Designing a minibinder against a Desulfuromonadia SCP2 domain-containing protein

The target was an SCP2 domain-containing protein from Desulfuromonadia, possibly a single domain of it.

Target sequence: MVEKIFATLEQHYQPGCVNEPVTFYFSIGAVKRTVFLQKDACRVELGRTVAEADCVCKMEENFFLKIWNDGYRPGLKDFLSGAIKSNDPQRLKLFLAAFGKGE

Starting binder sequence: QRALERRAMRIMQRRMRRTRRVILRNEDEENEEEEEEMEEEDKAETPILLRILRRARRLGIPILRQYFWPSQ

Modelled complex:
Amino acid sequence: MVEKIFATLEQHYQPGCVNEPVTFYFSIGAVKRTVFLQKDACRVELGRTVAEADCVCKMEENFFLKIWNDGYRPGLKDFLSGAIKSNDPQRLKLFLAAFGKGE
Amino acid sequence: QRALERRAMRIMQRRMRRTRRVILRNEDEENEEEEEEMEEEDKAETPILLRILRRARRLGIPILRQYFWPSQ
Repeated sequence: MVEKIFATLEQHYQPGCVNEPVTFYFSIGAVKRTVFLQKDACRVELGRTVAEADCVCKMEENFFLKIWNDGYRPGLKDFLSGAIKSNDPQRLKLFLAAFGKGE
Repeated sequence: QRALERRAMRIMQRRMRRTRRVILRNEDEENEEEEEEMEEEDKAETPILLRILRRARRLGIPILRQYFWPSQ
């Protein structure tokens, strides 16, 4: 499920969403992925392949699938409860928009 | 009063820096002590944030907007 989303992620990238490179680390249940967004390209690597990332996100698989498949958008309550943990919710918004999951 | 906004922002920023540090540490080692510490700090901070947010709502002051999607 989540593995398949990240395995095909590069094909769904909408170029031009970032002007400078942005690095993400996702820890979604057992699925760990590092994603690099550049102006014209997206790259996905297995695991945490960087020492630092601009945006990190941790959540369970079912919560990610709600966001990705059902259009759920995390609100304040989700960050306060710990259903989703992130250092940069604004970059998460950017990530979703870059793959056609934004507004 | 913009003091509410500054306090809420300081708490959220501390929480976010802690989150980045903990998540980026090697999860393969299962750093249970650090995760437990983070969860306890979050638990202690949540009531403070909720009190600030309730006060801001009564005063009509929108805070923490940059961190969340618009409601609805």

All structures and outcomes here were computed, and none was measured.

The first mutant, p.Asn26Tyr + p.Met38Lys, was predicted to bind more weakly than the starting design and was dropped. The binder's loop residue Asn26 had made no lasting contact, whereas Met38 in helix 2 had rested against target Lys85. Placing one lysine beside another may have caused repulsion, but the mutant could not be positioned reliably, and neither mutation was tested alone.

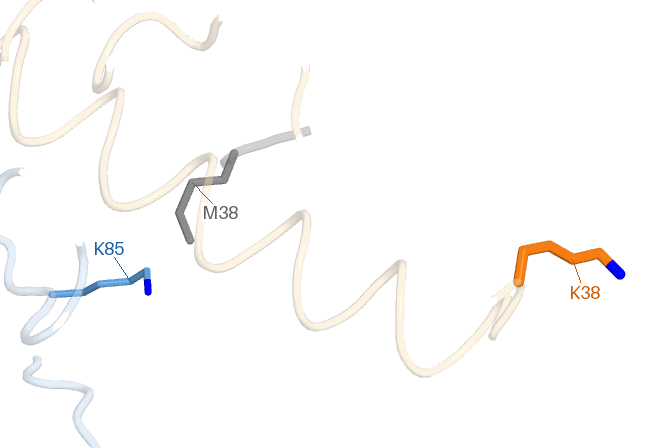
The p.Met38Lys mutation overlaid on the earlier pose near target Lys85, with the old side chain gray, the new one orange and the target blue. In every panel, a dashed line is a polar contact in that particular model; the text follows the consensus of the predictions, so the two can differ.

With p.Met16Trp + p.Trp69Tyr, predicted binding was much stronger, and this became the best design so far. In helix 1, Trp16 lay against target Asn87 and Pro89, as methionine had. In the terminal loop, Tyr69 kept tryptophan's contacts with target Arg73, Pro74, Lys93 and Leu96, exchanging Leu92 for Glu103. Elsewhere, binder Glu35 replaced Glu27 in a salt bridge to target Lys58. The broad ring of Trp16 may have covered the proline better, but the gain could not be assigned to either mutation.

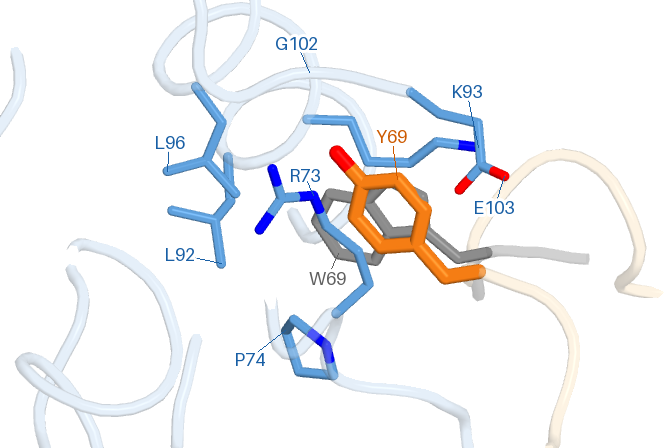
The p.Trp69Tyr mutation among target Arg73, Pro74, Leu92, Lys93, Leu96 and Glu103.

The pair p.Arg20Lys + p.Ile23Trp was predicted to destabilize the complex greatly relative to that design. In helix 1, Arg20 had formed a salt bridge with target Glu52 and a hydrogen bond to the Ala53 backbone, while binder Ile23 had fitted against target Tyr25, Val56, Lys58 and Lys85. No trustworthy binding geometry emerged, so lysine's shorter reach and tryptophan's bulk remained only possible causes.

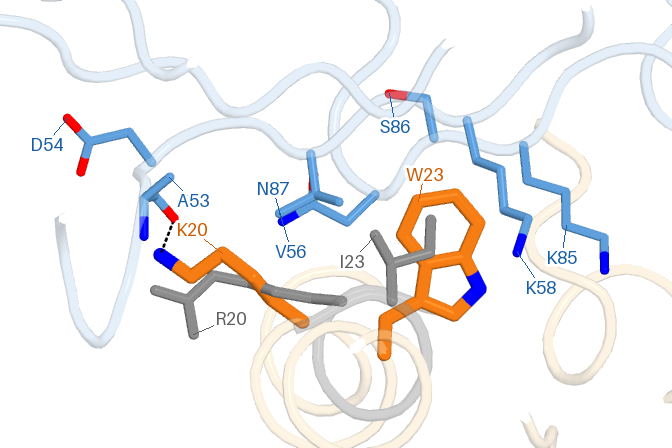
The p.Arg20Lys + p.Ile23Trp mutations near target Ala53, Val56, Lys58, Lys85 and Asn87.

The single mutation p.Arg20Met weakened predicted binding. Methionine still touched target Val56 and Asn87, but lost the salt bridge to Glu52 and the hydrogen bond to Ala53. Salt bridges from binder Glu35 and Glu39 also disappeared. This suggested that nonpolar contact could not replace arginine's charged, hydrogen-bonding tip.

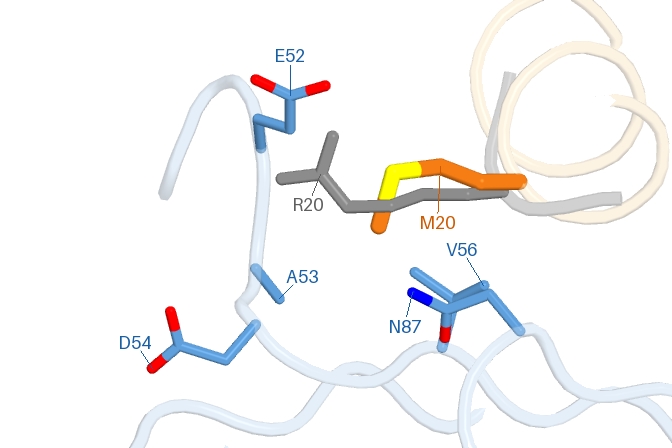
The p.Arg20Met mutation beside target Glu52, Ala53, Val56 and Asn87.

Next, p.Thr46Asn was predicted to stabilize the complex, and it joined Trp16 and Tyr69 in the best design so far. Threonine in helix 2 had simply leaned on target Leu80. Asparagine kept that contact and added a hydrogen bond to the leucine's backbone, the likely source of the gain. Even a hydrophobic target residue can offer a polar partner through its main chain.

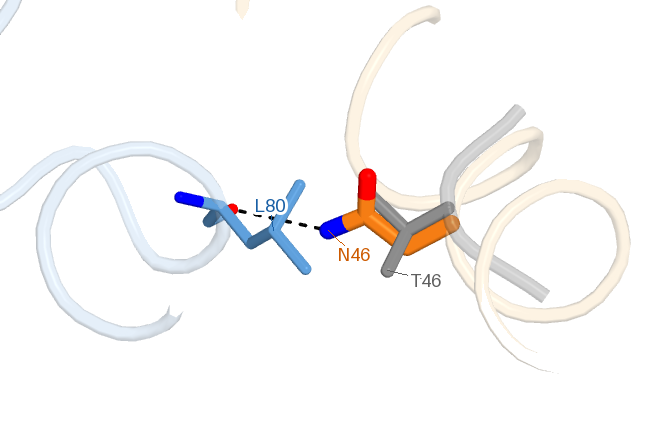
The p.Thr46Asn mutation next to target Leu80.

The p.Leu24Phe mutant was predicted to bind far more weakly than the Asn46 design. Leucine in helix 1 had nestled against target Arg48, Glu52 and Val56. Phenylalanine traded Glu52 for Tyr25 and gained a hydrogen bond from its backbone to Arg48, while binder Gln66 lost its bond to target Gln90. The contacts did not explain so large a loss, though the rigid ring may have fitted poorly.

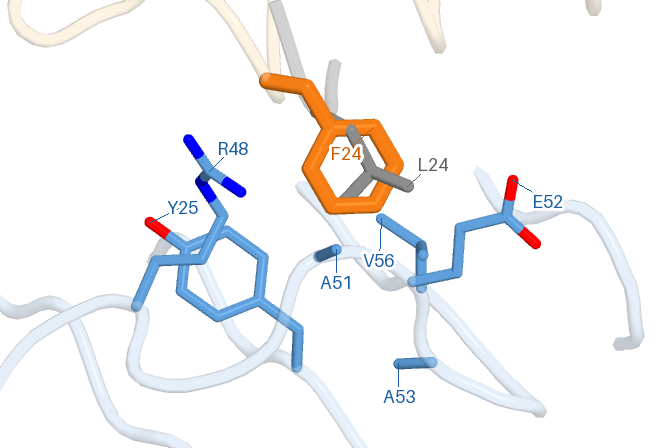
The p.Leu24Phe mutation among target Tyr25, Arg48, Glu52 and Val56.

Predicted binding was also much weaker with p.Arg15Tyr. In the best design so far, this helix 1 arginine only grazed target Leu80, and the mutant's placement was too uncertain to interpret. So slight a contact offered no explanation for the result.

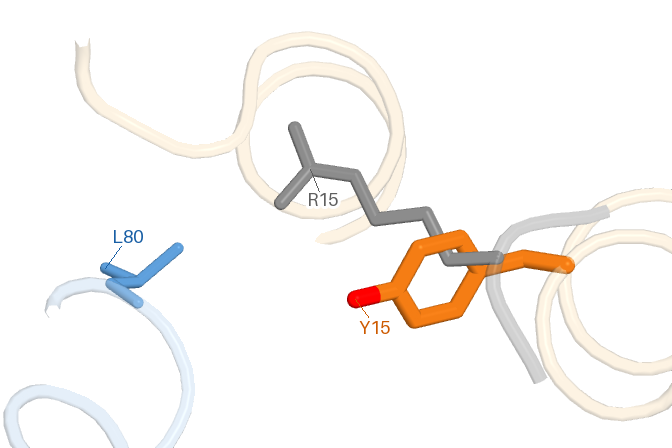
The p.Arg15Tyr mutation near target Leu80.

Combining p.Leu24Gln + p.Gln66Met was predicted to destabilize the complex severely. Gln24 stayed against target Glu52 and Val56 and formed hydrogen bonds with Arg48 and the backbones of Ala51 and Ala53. In the binder's terminal loop, Met66 lost the backbone hydrogen bond to target Gln90. Either mutation could have been responsible, but new hydrogen bonds may fail to repay the cost of taking a polar group out of water.

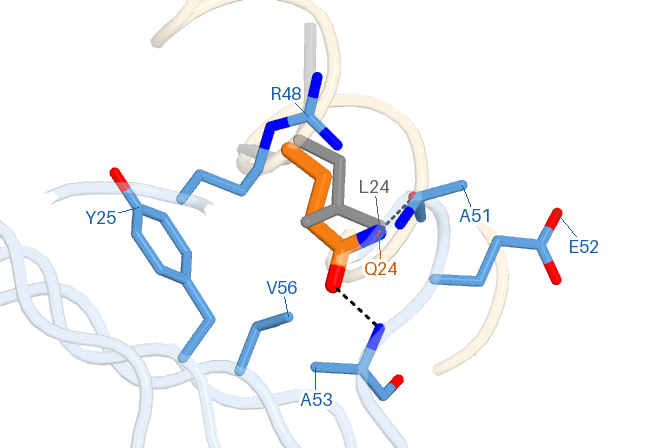
The p.Leu24Gln mutation with target Arg48, Ala51, Glu52, Ala53 and Val56.

For p.Trp16Ser + p.Lys43Thr, predicted binding was far weaker. Trp16 had covered target Asn87 and Pro89, whereas Lys43 in helix 2 had only brushed target Ser81. Removal of the large ring was a plausible cause, although the mutations were not separated and no dependable model of the complex resulted.

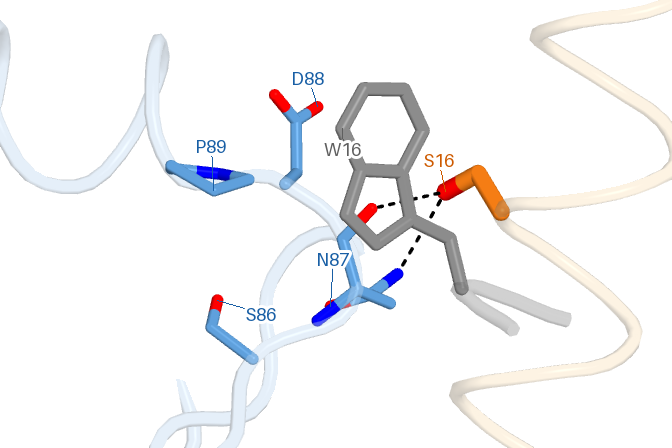
The p.Trp16Ser mutation beside target Ser86, Asn87, Asp88 and Pro89.

The charge reversal p.Glu35Arg was predicted to destabilize the complex. Glutamate in helix 2 had formed salt bridges with target Lys58 and Lys85, while arginine found no stable partner. A positive side chain is a poor match for these lysines, which may have contributed to the loss.

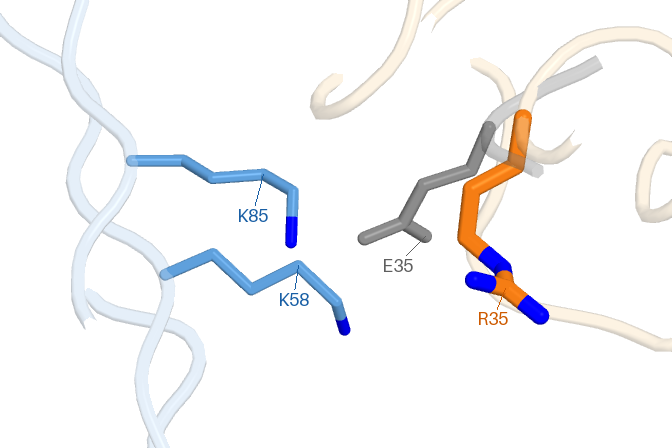
The p.Glu35Arg mutation near target Lys58 and Lys85.

The mutant p.Trp16Gln + p.Asn46Tyr was predicted to bind much more weakly. Gln16 reached target Asn87 but no longer Pro89, and binder Tyr46 lay on target Leu80 and Ser81 without asparagine's hydrogen bond. New bonds from binder Arg15 to the backbones of target Phe79 and Leu80 apparently did not compensate.

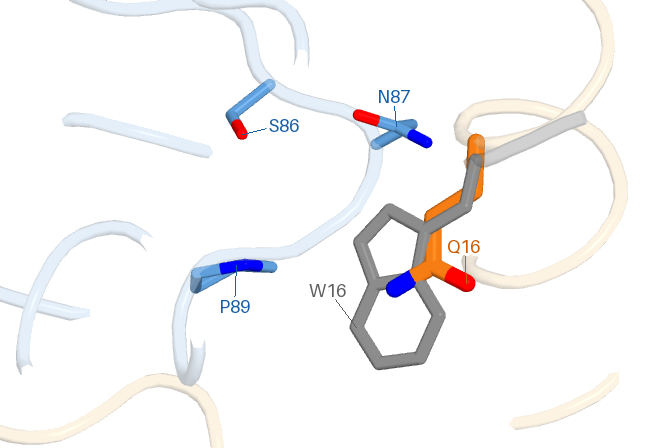
The p.Trp16Gln mutation beside target Ser86, Asn87 and Pro89.

With p.Leu24His, predicted binding weakened sharply. No reliable arrangement showed what replaced leucine's contacts with target Arg48, Glu52 and Val56. Taken with the phenylalanine mutant and the glutamine pair, this suggested that the site preferred a medium-sized aliphatic side chain to an aromatic or polar one.

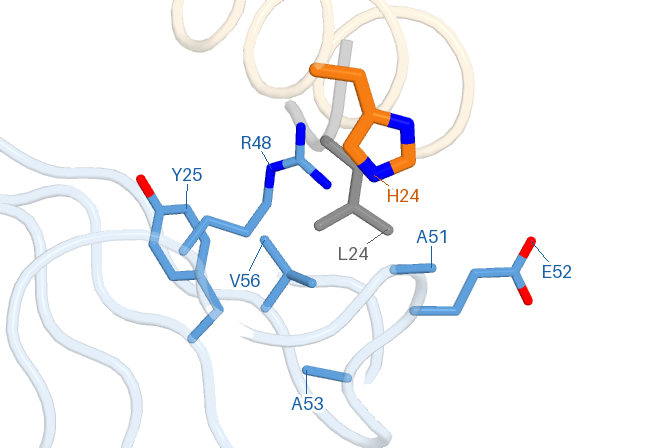
The p.Leu24His mutation among target Tyr25, Arg48, Glu52 and Val56.

A large destabilization was predicted for p.Asn26His + p.Leu49Val. Loop residue Asn26 had lacked a regular partner, and Leu49 in helix 2 had scarcely reached target Leu80. The mutant's position was uncertain and the old contacts explained little, though valine's lower tendency to form helices might have mattered.

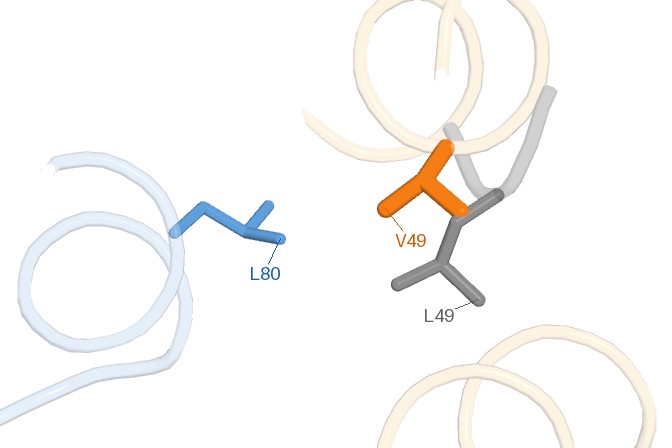
The p.Leu49Val mutation near target Leu80.

The p.Lys43Tyr mutant was likewise predicted to bind far more weakly. Lysine's glancing contact with target Ser81 did not account for this, and the tyrosine's contacts could not be established. One possibility was that lysine supported the glutamate-rich helix 2 itself.

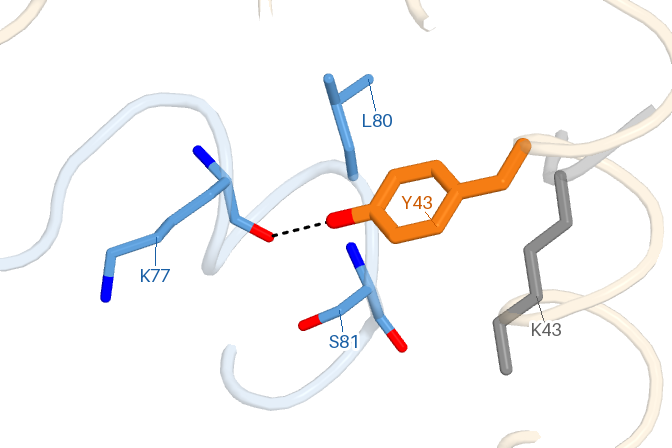
The p.Lys43Tyr mutation near target Lys77, Leu80 and Ser81.

The loop mutations p.Glu27Lys + p.Tyr67Thr left predicted binding about the same and were not kept. Glu27 had hardly met target Tyr25 and Arg48, whereas lysine lay against Arg48 despite their like charges. Binder Thr67 retained tyrosine's contact with target Gln90 and added Pro89. The effects may have been small or may have cancelled.

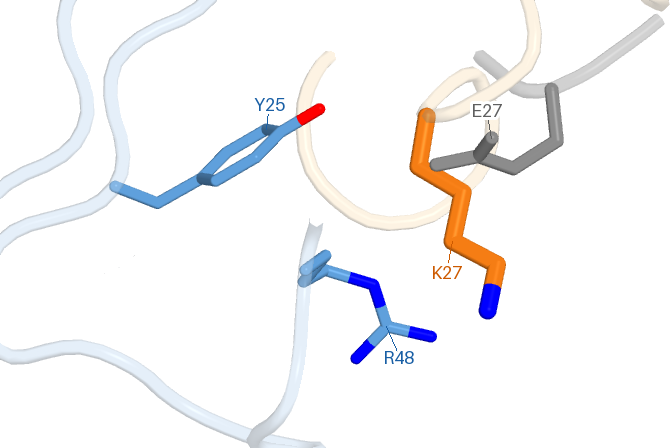
The p.Glu27Lys mutation beside target Tyr25 and Arg48.

With p.Asn26Ser + p.Glu35Lys, predicted binding was again essentially unchanged, so the best design so far stood. Position 26 remained without a steady contact, and Lys35 lost the salt bridges to target Lys58 and Lys85, as arginine had. Those bridges therefore seemed dispensable in some settings. Ser26, or a new hydrogen bond from binder Arg20 to the target Asp54 backbone, may have offset their loss.

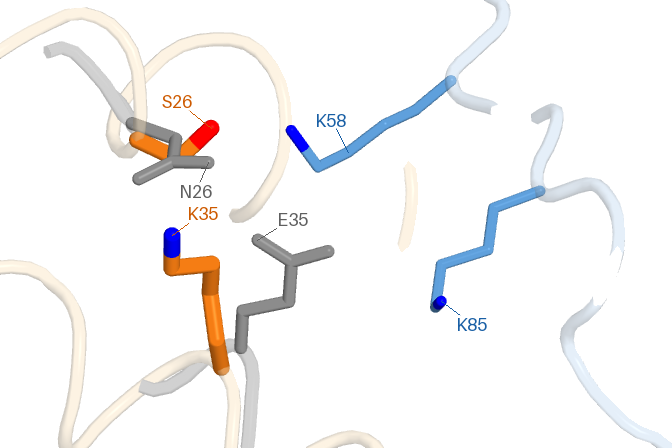
The p.Asn26Ser + p.Glu35Lys mutations with target Lys58 and Lys85.

The mutation p.Leu49Lys was predicted to destabilize the complex greatly. Leucine had made only marginal contact with target Leu80, and the mutant had no well-defined placement. Since the pair containing Val49 had also fared poorly, leucine may have helped maintain the binder's own shape.

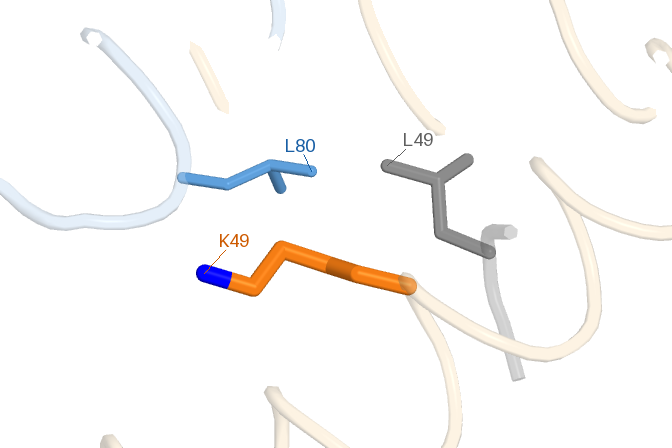
The p.Leu49Lys mutation near target Leu80.

On its own, p.Asn46Tyr gave weaker predicted binding. Tyrosine still touched target Leu80 but made no hydrogen bond to its backbone, and binder Leu50 lost contact with that residue. Threonine had also lacked this bond, supporting the inference that it gave asparagine its advantage. The larger loss with p.Trp16Gln + p.Asn46Tyr suggested that Trp16 mattered too.

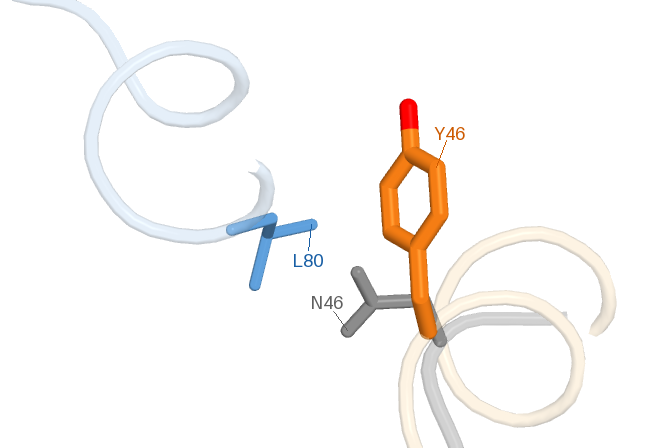
The p.Asn46Tyr mutation next to target Leu80.

The best design overall carried p.Met16Trp + p.Thr46Asn + p.Trp69Tyr. It was predicted to bind far more tightly than the starting design, with a confidently modelled interface.

Final binder sequence: QRALERRAMRIMQRRWRRTRRVILRNEDEENEEEEEEMEEEDKAENPILLRILRRARRLGIPILRQYFYPSQ

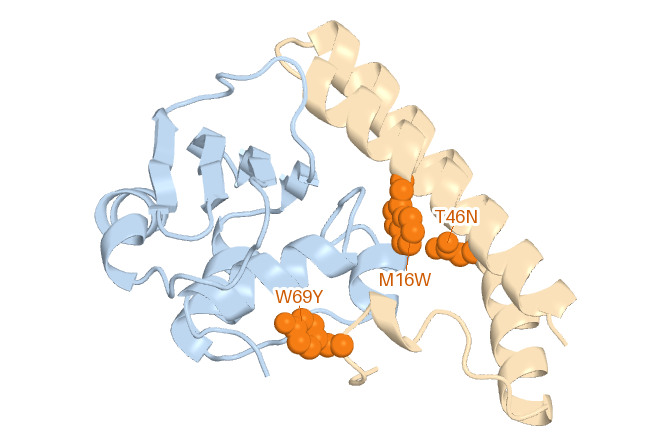
The final complex, with the target pale blue, the binder pale orange and the side chains of Trp16, Asn46 and Tyr69 as orange spheres.

In helix 1, the predictions favored a large aromatic residue at position 16 over target Asn87 and Pro89, arginine at 20 for target Glu52 and the Ala53 backbone, and aliphatic residues at 23 and 24 around target Val56. In helix 2, they favored asparagine at 46, bonded to the backbone of target Leu80, with binder Leu50 alongside. Binder Thr19, Glu35, Met38 and Glu39 surrounded target Lys85, although the case for an acid at 35 was mixed. In the terminal loop, the aromatic Phe68 met target Leu76, Phe79 and Pro89, and binder Tyr69 met target Arg73, Pro74, Lys93 and Leu96.

The predictions argued against small or polar residues at binder position 16, removal of Arg20, rings or polar groups at 24, and tyrosine at 46. They also favored retaining Arg15, Lys43 and Leu49, whose tested replacements were costly even though these residues made little contact with the target.